# Tuning a helical minibinder against a polyketide cyclase

The target was a bacterial polyketide cyclase: MRDFGISVDIAATPQRVWEVLTDPERWPEWTPSVTSVELLDRPLTLGSRARIVQPGLSPATFRVTRFDAGKSFTWVTGIPGILVVHAHHSVEPAQNGARATLRLRFDGLLGGVMGKKLQELNNRYLAMEAAGLKRFAEEGPPGPGVSLEQWNEEARRALEASHGPQPADPESIE

The starting minibinder was: MKISSEELEDIIFEFAERMMNAESPEEVAEVLRAMLEVFDRFEFEDDEKVEFLKEALKELLEYLEERAEQ

Co-folded model of the target and the binder:
Amino acid sequence: MRDFGISVDIAATPQRVWEVLTDPERWPEWTPSVTSVELLDRPLTLGSRARIVQPGLSPATFRVTRFDAGKSFTWVTGIPGILVVHAHHSVEPAQNGARATLRLRFDGLLGGVMGKKLQELNNRYLAMEAAGLKRFAEEGPPGPGVSLEQWNEEARRALEASHGPQPADPESIE
Amino acid sequence: MKISSEELEDIIFEFAERMMNAESPEEVAEVLRAMLEVFDRFEFEDDEKVEFLKEALKELLEYLEERAEQ
């Protein structure tokens, strides 16, 4: 398994969802899958770098390799030839607001083994991110004293109850 | 005896994690050398996959070492 994805419908404007996605230093406010993000280059655009720390994963520096303002961006980390991880984020208009899609692709010599070994973690983190993005875009951050882990779990349960997120087609990641 | 396919995947995962934690091309090269030593030292059930990996890793190591000399 080299490709992973999730899509979620969000009752917010595509512009609002895009603004949340393109403010990555605030991602730790809505997903436990991200401990910290530091933008090394500002603003977030083609060529920008960000250092990302996630639980259970090595810290990584990502570089934006595609940026379509208002619609999508992709950033990439790894060692060319050996292991490359593409992370794609997109937003499109939908009938009741917006549809966001989050995708991961593991390329390179070791990509298949790494994707297989990280399959459960990848799917769990994507679920956290999709549900957290939805709740944050619709309602804003968790209130004072609220556990992020519990807040995100509530978001995931609510999403499942409402005929939830759908696996995304990994077709557009490069 | 022979290292199983599942054990091979665990070995590959551990080395990949070490390479992702490397802070320089020299550290990546050190991890590649260690990985090749493991592949040379032991026998594997999936010997075709291991031989393919060894050839590819040797080419990448050579590339990294040539750049370090410049």

Every structure and effect described here was predicted by computation, not measured.

## Helix 1, helix 3 and the target's helix

The first mutant combined F13L in binder helix 1 with L53I in helix 3, and its predicted interaction with the target was greatly weakened. In the starting design, which served as the reference, F13 lay against target M114, K117 and L118, while L53 touched target L109. The mutant could not be placed reliably on the target. Leucine may cover too little of the surface under the ring, but either mutation could have been responsible.

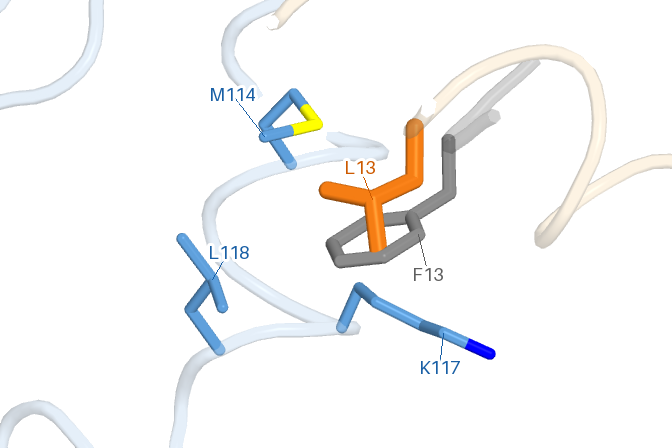
F13L beside target M114, K117 and L118, with the old side chain in gray, the new one in orange and target residues in blue. Dashes in these pictures mark polar contacts in a single prediction; the text counts only contacts that most of the models share.

With E9D and D10S in helix 1, modelled binding was about the same, and the reference stayed. The shorter D9 kept the contact with target V113 and the salt bridge to K116. S10 replaced a salt bridge to target K117 with a hydrogen bond, so both lysines still had polar partners. Elsewhere, binder L32 lost touch with target I82.

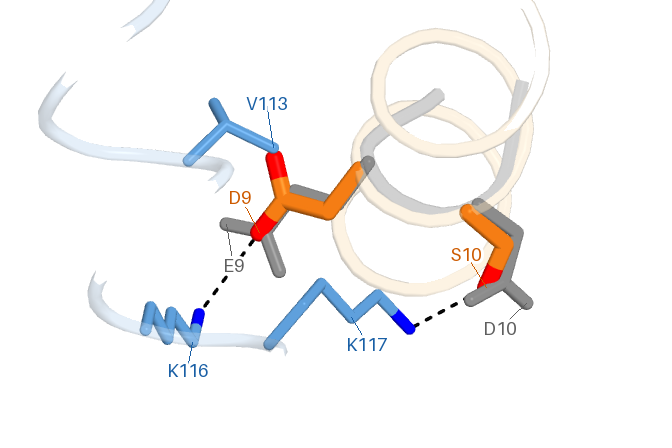
E9D and D10S with target V113, K116 and K117.

L57F, in helix 3, was expected to weaken binding. L57 had rested on target L109, and with phenylalanine no dependable binding arrangement emerged. A rigid ring may fit poorly where two leucines had met.

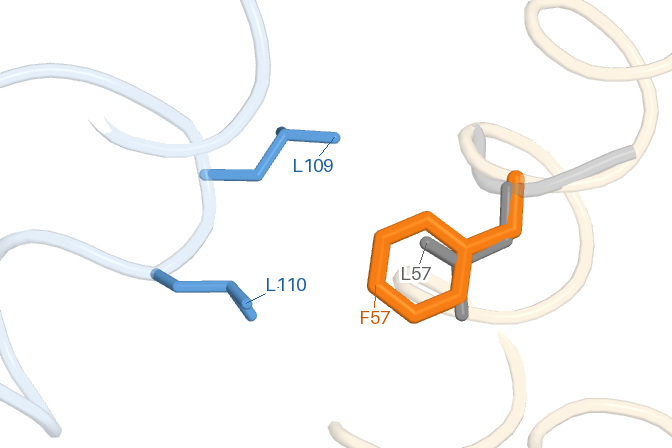
L57F with target L109 and L110.

In the D10A mutant, the computed interaction was much weaker. Alanine removed the helix 1 salt bridge to target K117, and the binder's position became uncertain. Since serine had been tolerated alongside E9D, the ability to hydrogen bond may matter more here than the charge.

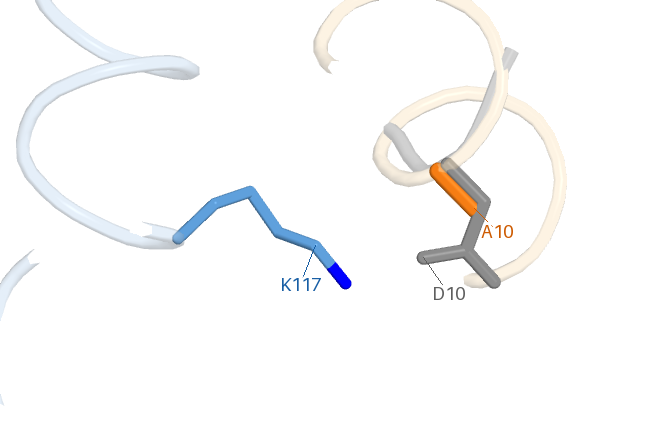
D10A, overlaid on the reference pose, with target K117.

## Around the target's loops and the adjoining helix

Predicted binding under N21A and V28P was severely impaired. N21 in helix 1 had formed a hydrogen bond to target S58, and V28 in helix 2 had leaned on target I79. Alanine's side chain cannot make that bond, and proline can distort a helix. Either could explain why no convincing complex appeared.

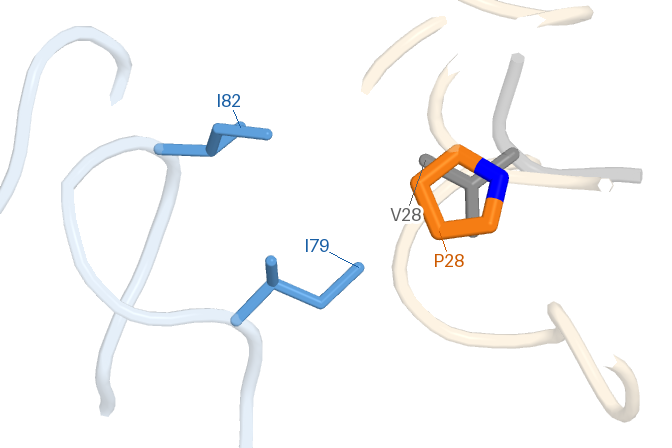
V28P with target I79 and I82.

L32K in helix 2, paired with L53M in helix 3, was expected to weaken binding sharply. The two leucines had met target I82 and L109 respectively, and the mutant's contacts were too uncertain to read. Putting a charge against an isoleucine is plausibly costly, though the methionine may have contributed.

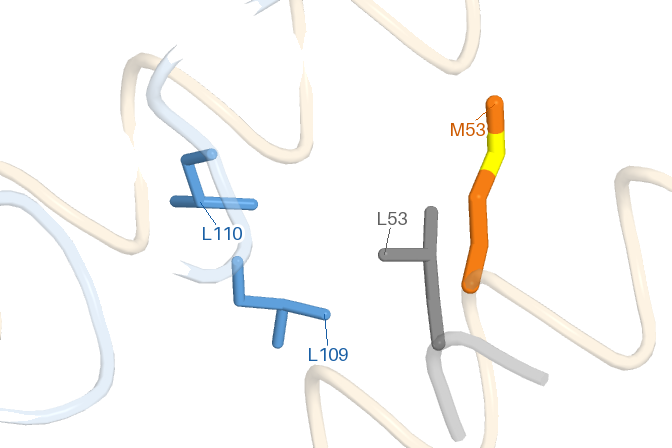
L53M, overlaid on the reference pose, with target L109 and L110.

In the mutant carrying D10L and L57F, the modelled interaction was far weaker, with no reliable placement. Leucine could not replace the salt bridge to target K117, and the ring facing target L109 had already been unfavorable alone. The larger drop was consistent with position 10 needing a polar group.

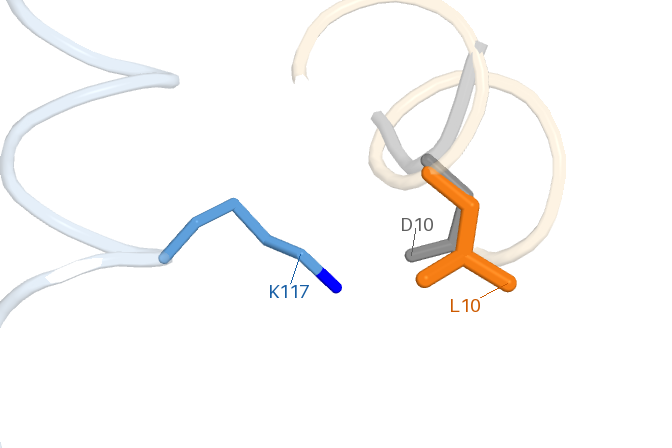
D10L, superimposed on the reference pose, with target K117.

Computed binding under F13Y was badly impaired. Tyrosine added only a hydroxyl to the ring that had covered target M114, K117 and L118, yet the binder no longer docked convincingly. The site may lack room for that group, or bury it without a hydrogen bond partner.

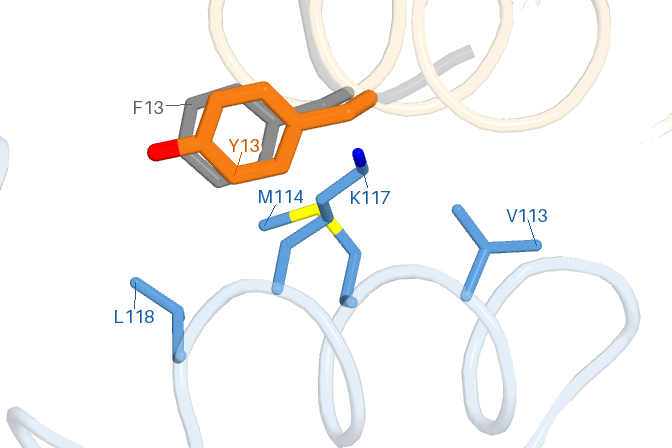
F13Y with target V113, M114, K117 and L118.

## Helix 3 and target L109

L57Y was expected to weaken binding greatly. The leucine's contact with target L109 gave way to an uncertain arrangement. Both aromatic replacements at this position had now fared poorly, suggesting a space better shaped for leucine.

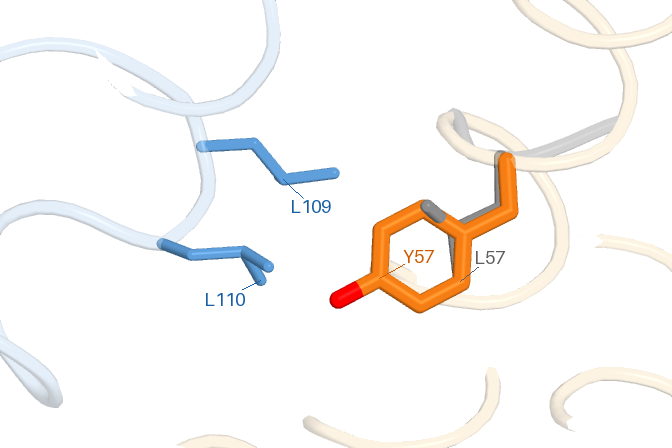
L57Y, overlaid on the reference pose, with target L109 and L110.

With L53G and L60H, the predicted interaction was much weaker, and the complex was poorly defined. L53 had touched target L109, and L60 had touched target I82. Glycine removes a side chain and tends to loosen a helix, while histidine brings polarity to a greasy contact. Their effects could not be separated.

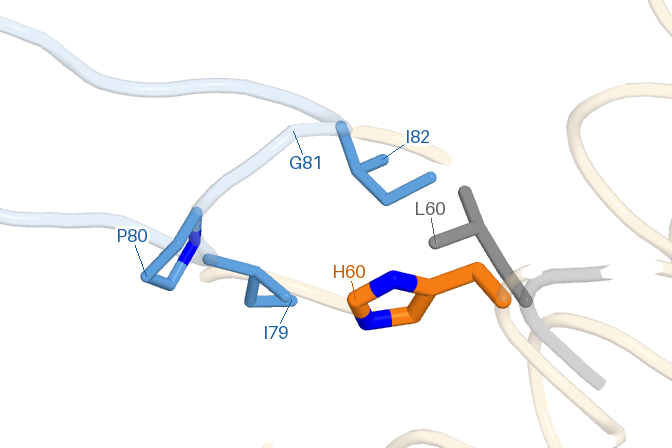
L60H with target I79, P80, G81 and I82.

Modelled binding under A56K was improved, and this mutant became the reference. Like the alanine before it, K56 sat against target L109. Lysine's long hydrocarbon stem may cover more of that leucine while its charge stays in water, but no new partner appeared to explain the gain.

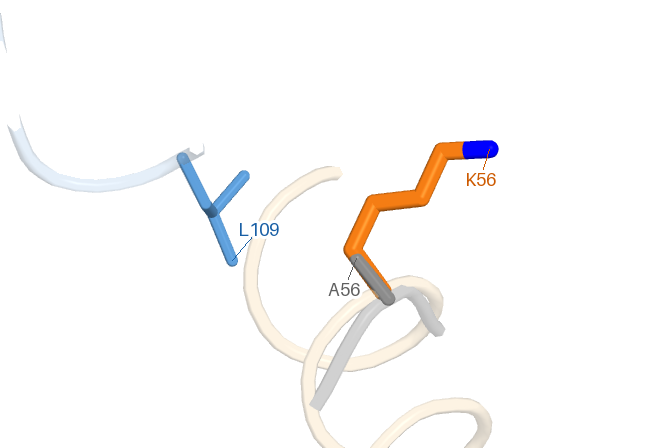
A56K with target L109.

## Helix 1 and the target's lysines

D10V and I12F, added to the A56K design, were expected to weaken binding considerably, and the binder had no trustworthy position. Valine gave up the salt bridge to target K117, as the other nonpolar replacements had. Phenylalanine may also have crowded target L110 and V113, where I12 had fitted.

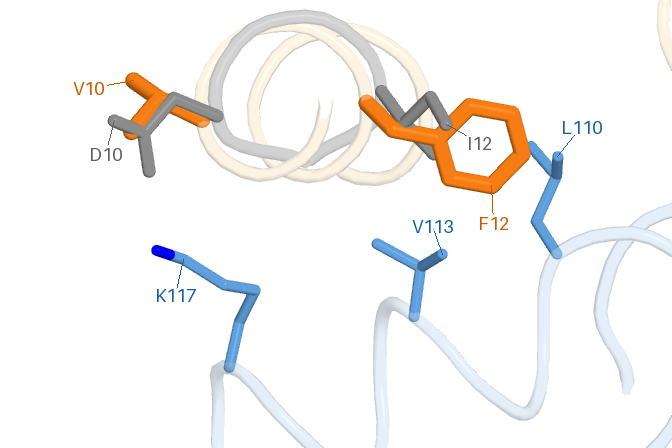
D10V and I12F, superimposed on the reference pose, with target L110, V113 and K117.

In the mutant with E9D and E17P, the computed interaction was weakened. D9 retained the contacts with target V113 and K116. E17 had only grazed target G56 and S58, and P17 still brushed S58. Nearby, binder M19 switched from target I82 to L110, and binder M20 lost target I79. Because E9D had been tolerated earlier, a proline disturbing helix 1 was the likelier cause.

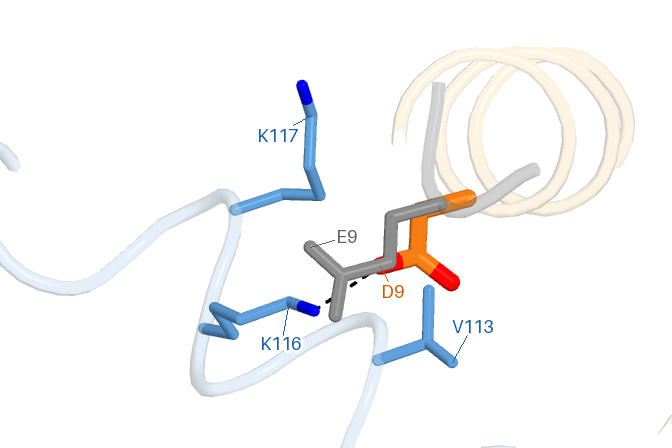
E9D with target V113, K116 and K117.

## The target's I79 to I82 loop and its surroundings

Predicted binding under K56L and L60F, both in helix 3, was heavily impaired. K56 had lain on target L109 and L60 on target I82, but the mutant could not be positioned with any certainty. Both replacements were hydrophobic, so matching greasy residues to a greasy surface was apparently not enough.

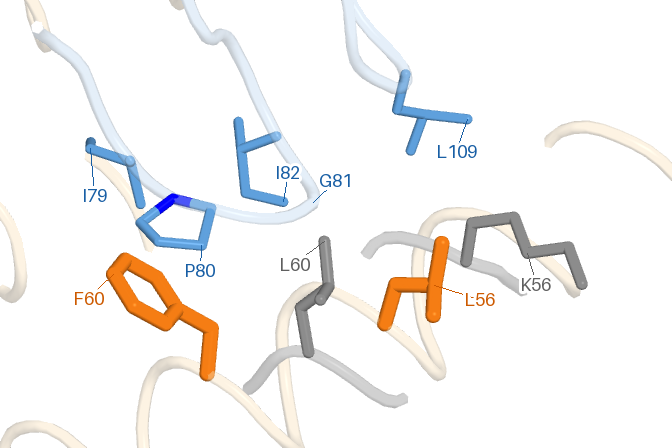
K56L and L60F with target I79, P80, G81, I82 and L109.

E9D together with L64Y was expected to improve binding greatly, and both mutations entered the reference. L64 in helix 3 had made no lasting contact, whereas Y64 reached target I79 and I82 and formed a hydrogen bond to the backbone of target P80. D9 kept target V113 and the K116 salt bridge, while binder M20 lost target I79. Tyrosine suits a loop that offers both hydrophobic side chains and exposed backbone, so it probably drove the gain, although it was never tried alone.

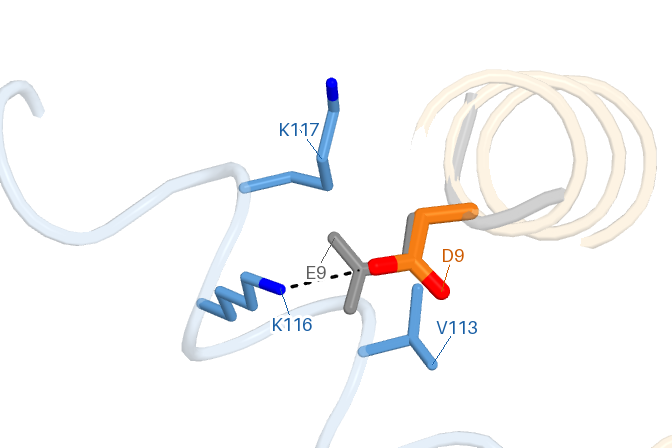
E9D beside target V113, K116 and K117.

In the S24N mutant, the modelled interaction was essentially preserved. Neither serine nor asparagine at this binder loop position engaged the target consistently, which probably explains the indifference. The mutation was not kept.

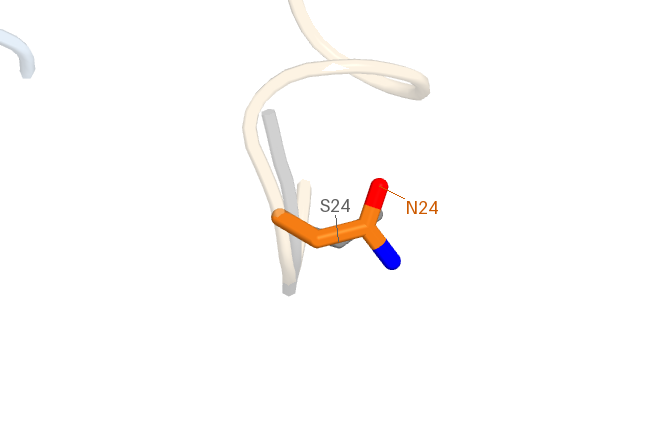
S24N, with no target residue near enough to draw.

Computed binding under V28L and L60F was improved, and both were kept. L28 still met target I79, and F60 met target G81, I82 and L109, just as L60 had in the reference. Binder M19 gained target L110, and M20 regained target I79. In exchange, binder L32 lost target I82, M35 lost target L110, and Y64 lost its hydrogen bond to target P80.

The larger side chains may have filled the interface better, though neither can be credited alone. L60F had also been part of a steep decline alongside K56L, so either losing K56 did that damage, or the ring depends on neighbors such as L28 and Y64.

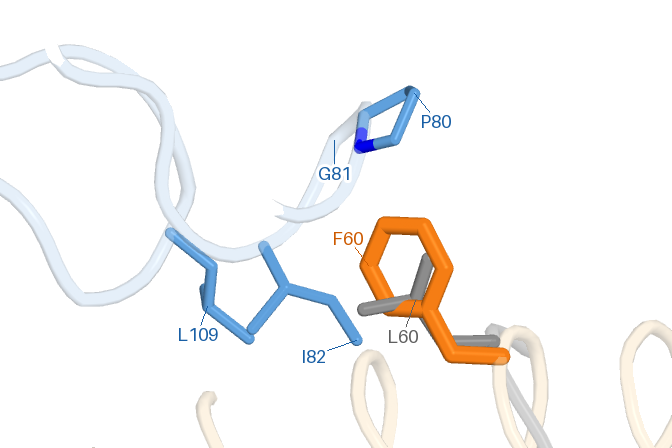
L60F with target P80, G81, I82 and L109.

## The interface as a whole

The best design carried E9D, V28L, A56K, L60F and L64Y. Its interface was modelled with confidence, and it was predicted to bind far better than the start.

Its sequence was: MKISSEELDDIIFEFAERMMNAESPEELAEVLRAMLEVFDRFEFEDDEKVEFLKEKLKEFLEYYEERAEQ

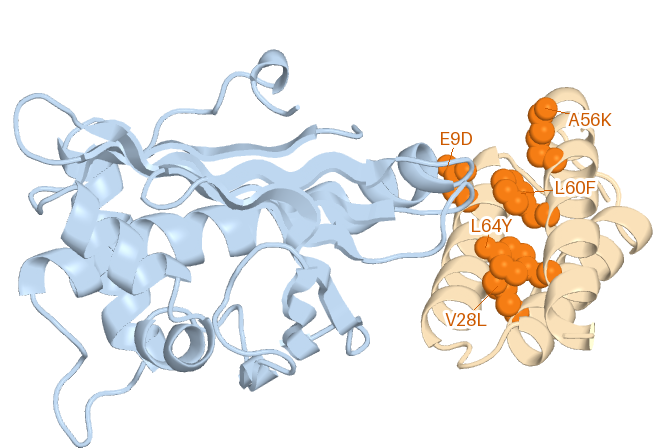
The final complex, with the target in pale blue, the binder in pale orange and the mutated side chains as orange spheres.

Along the target's helix, the predictions favored a hydrophobic center with a polar edge. Binder I12, F13 and A16 covered target L110, V113, M114 and L118, and position 13 did not tolerate even tyrosine. Target K116 paired with either acid at binder position 9, while target K117 was best served by aspartate, or perhaps serine, at position 10.

Around target L109, the favored binder residues were F52, L53, K56 and L57. The target loop from I79 to I82 accepted more bulk, with binder L28, F60 and Y64 joining M19 and M20, while N21 supplied a hydrogen bond to target S58.

The predictions argued against aromatic rings at binder position 57 and nonpolar residues at 10. On the weaker evidence of paired mutations, they also discouraged prolines in the helices, a ring at 12, a smaller side chain at 13, replacing L53, and charged or polar residues at 32 and 60.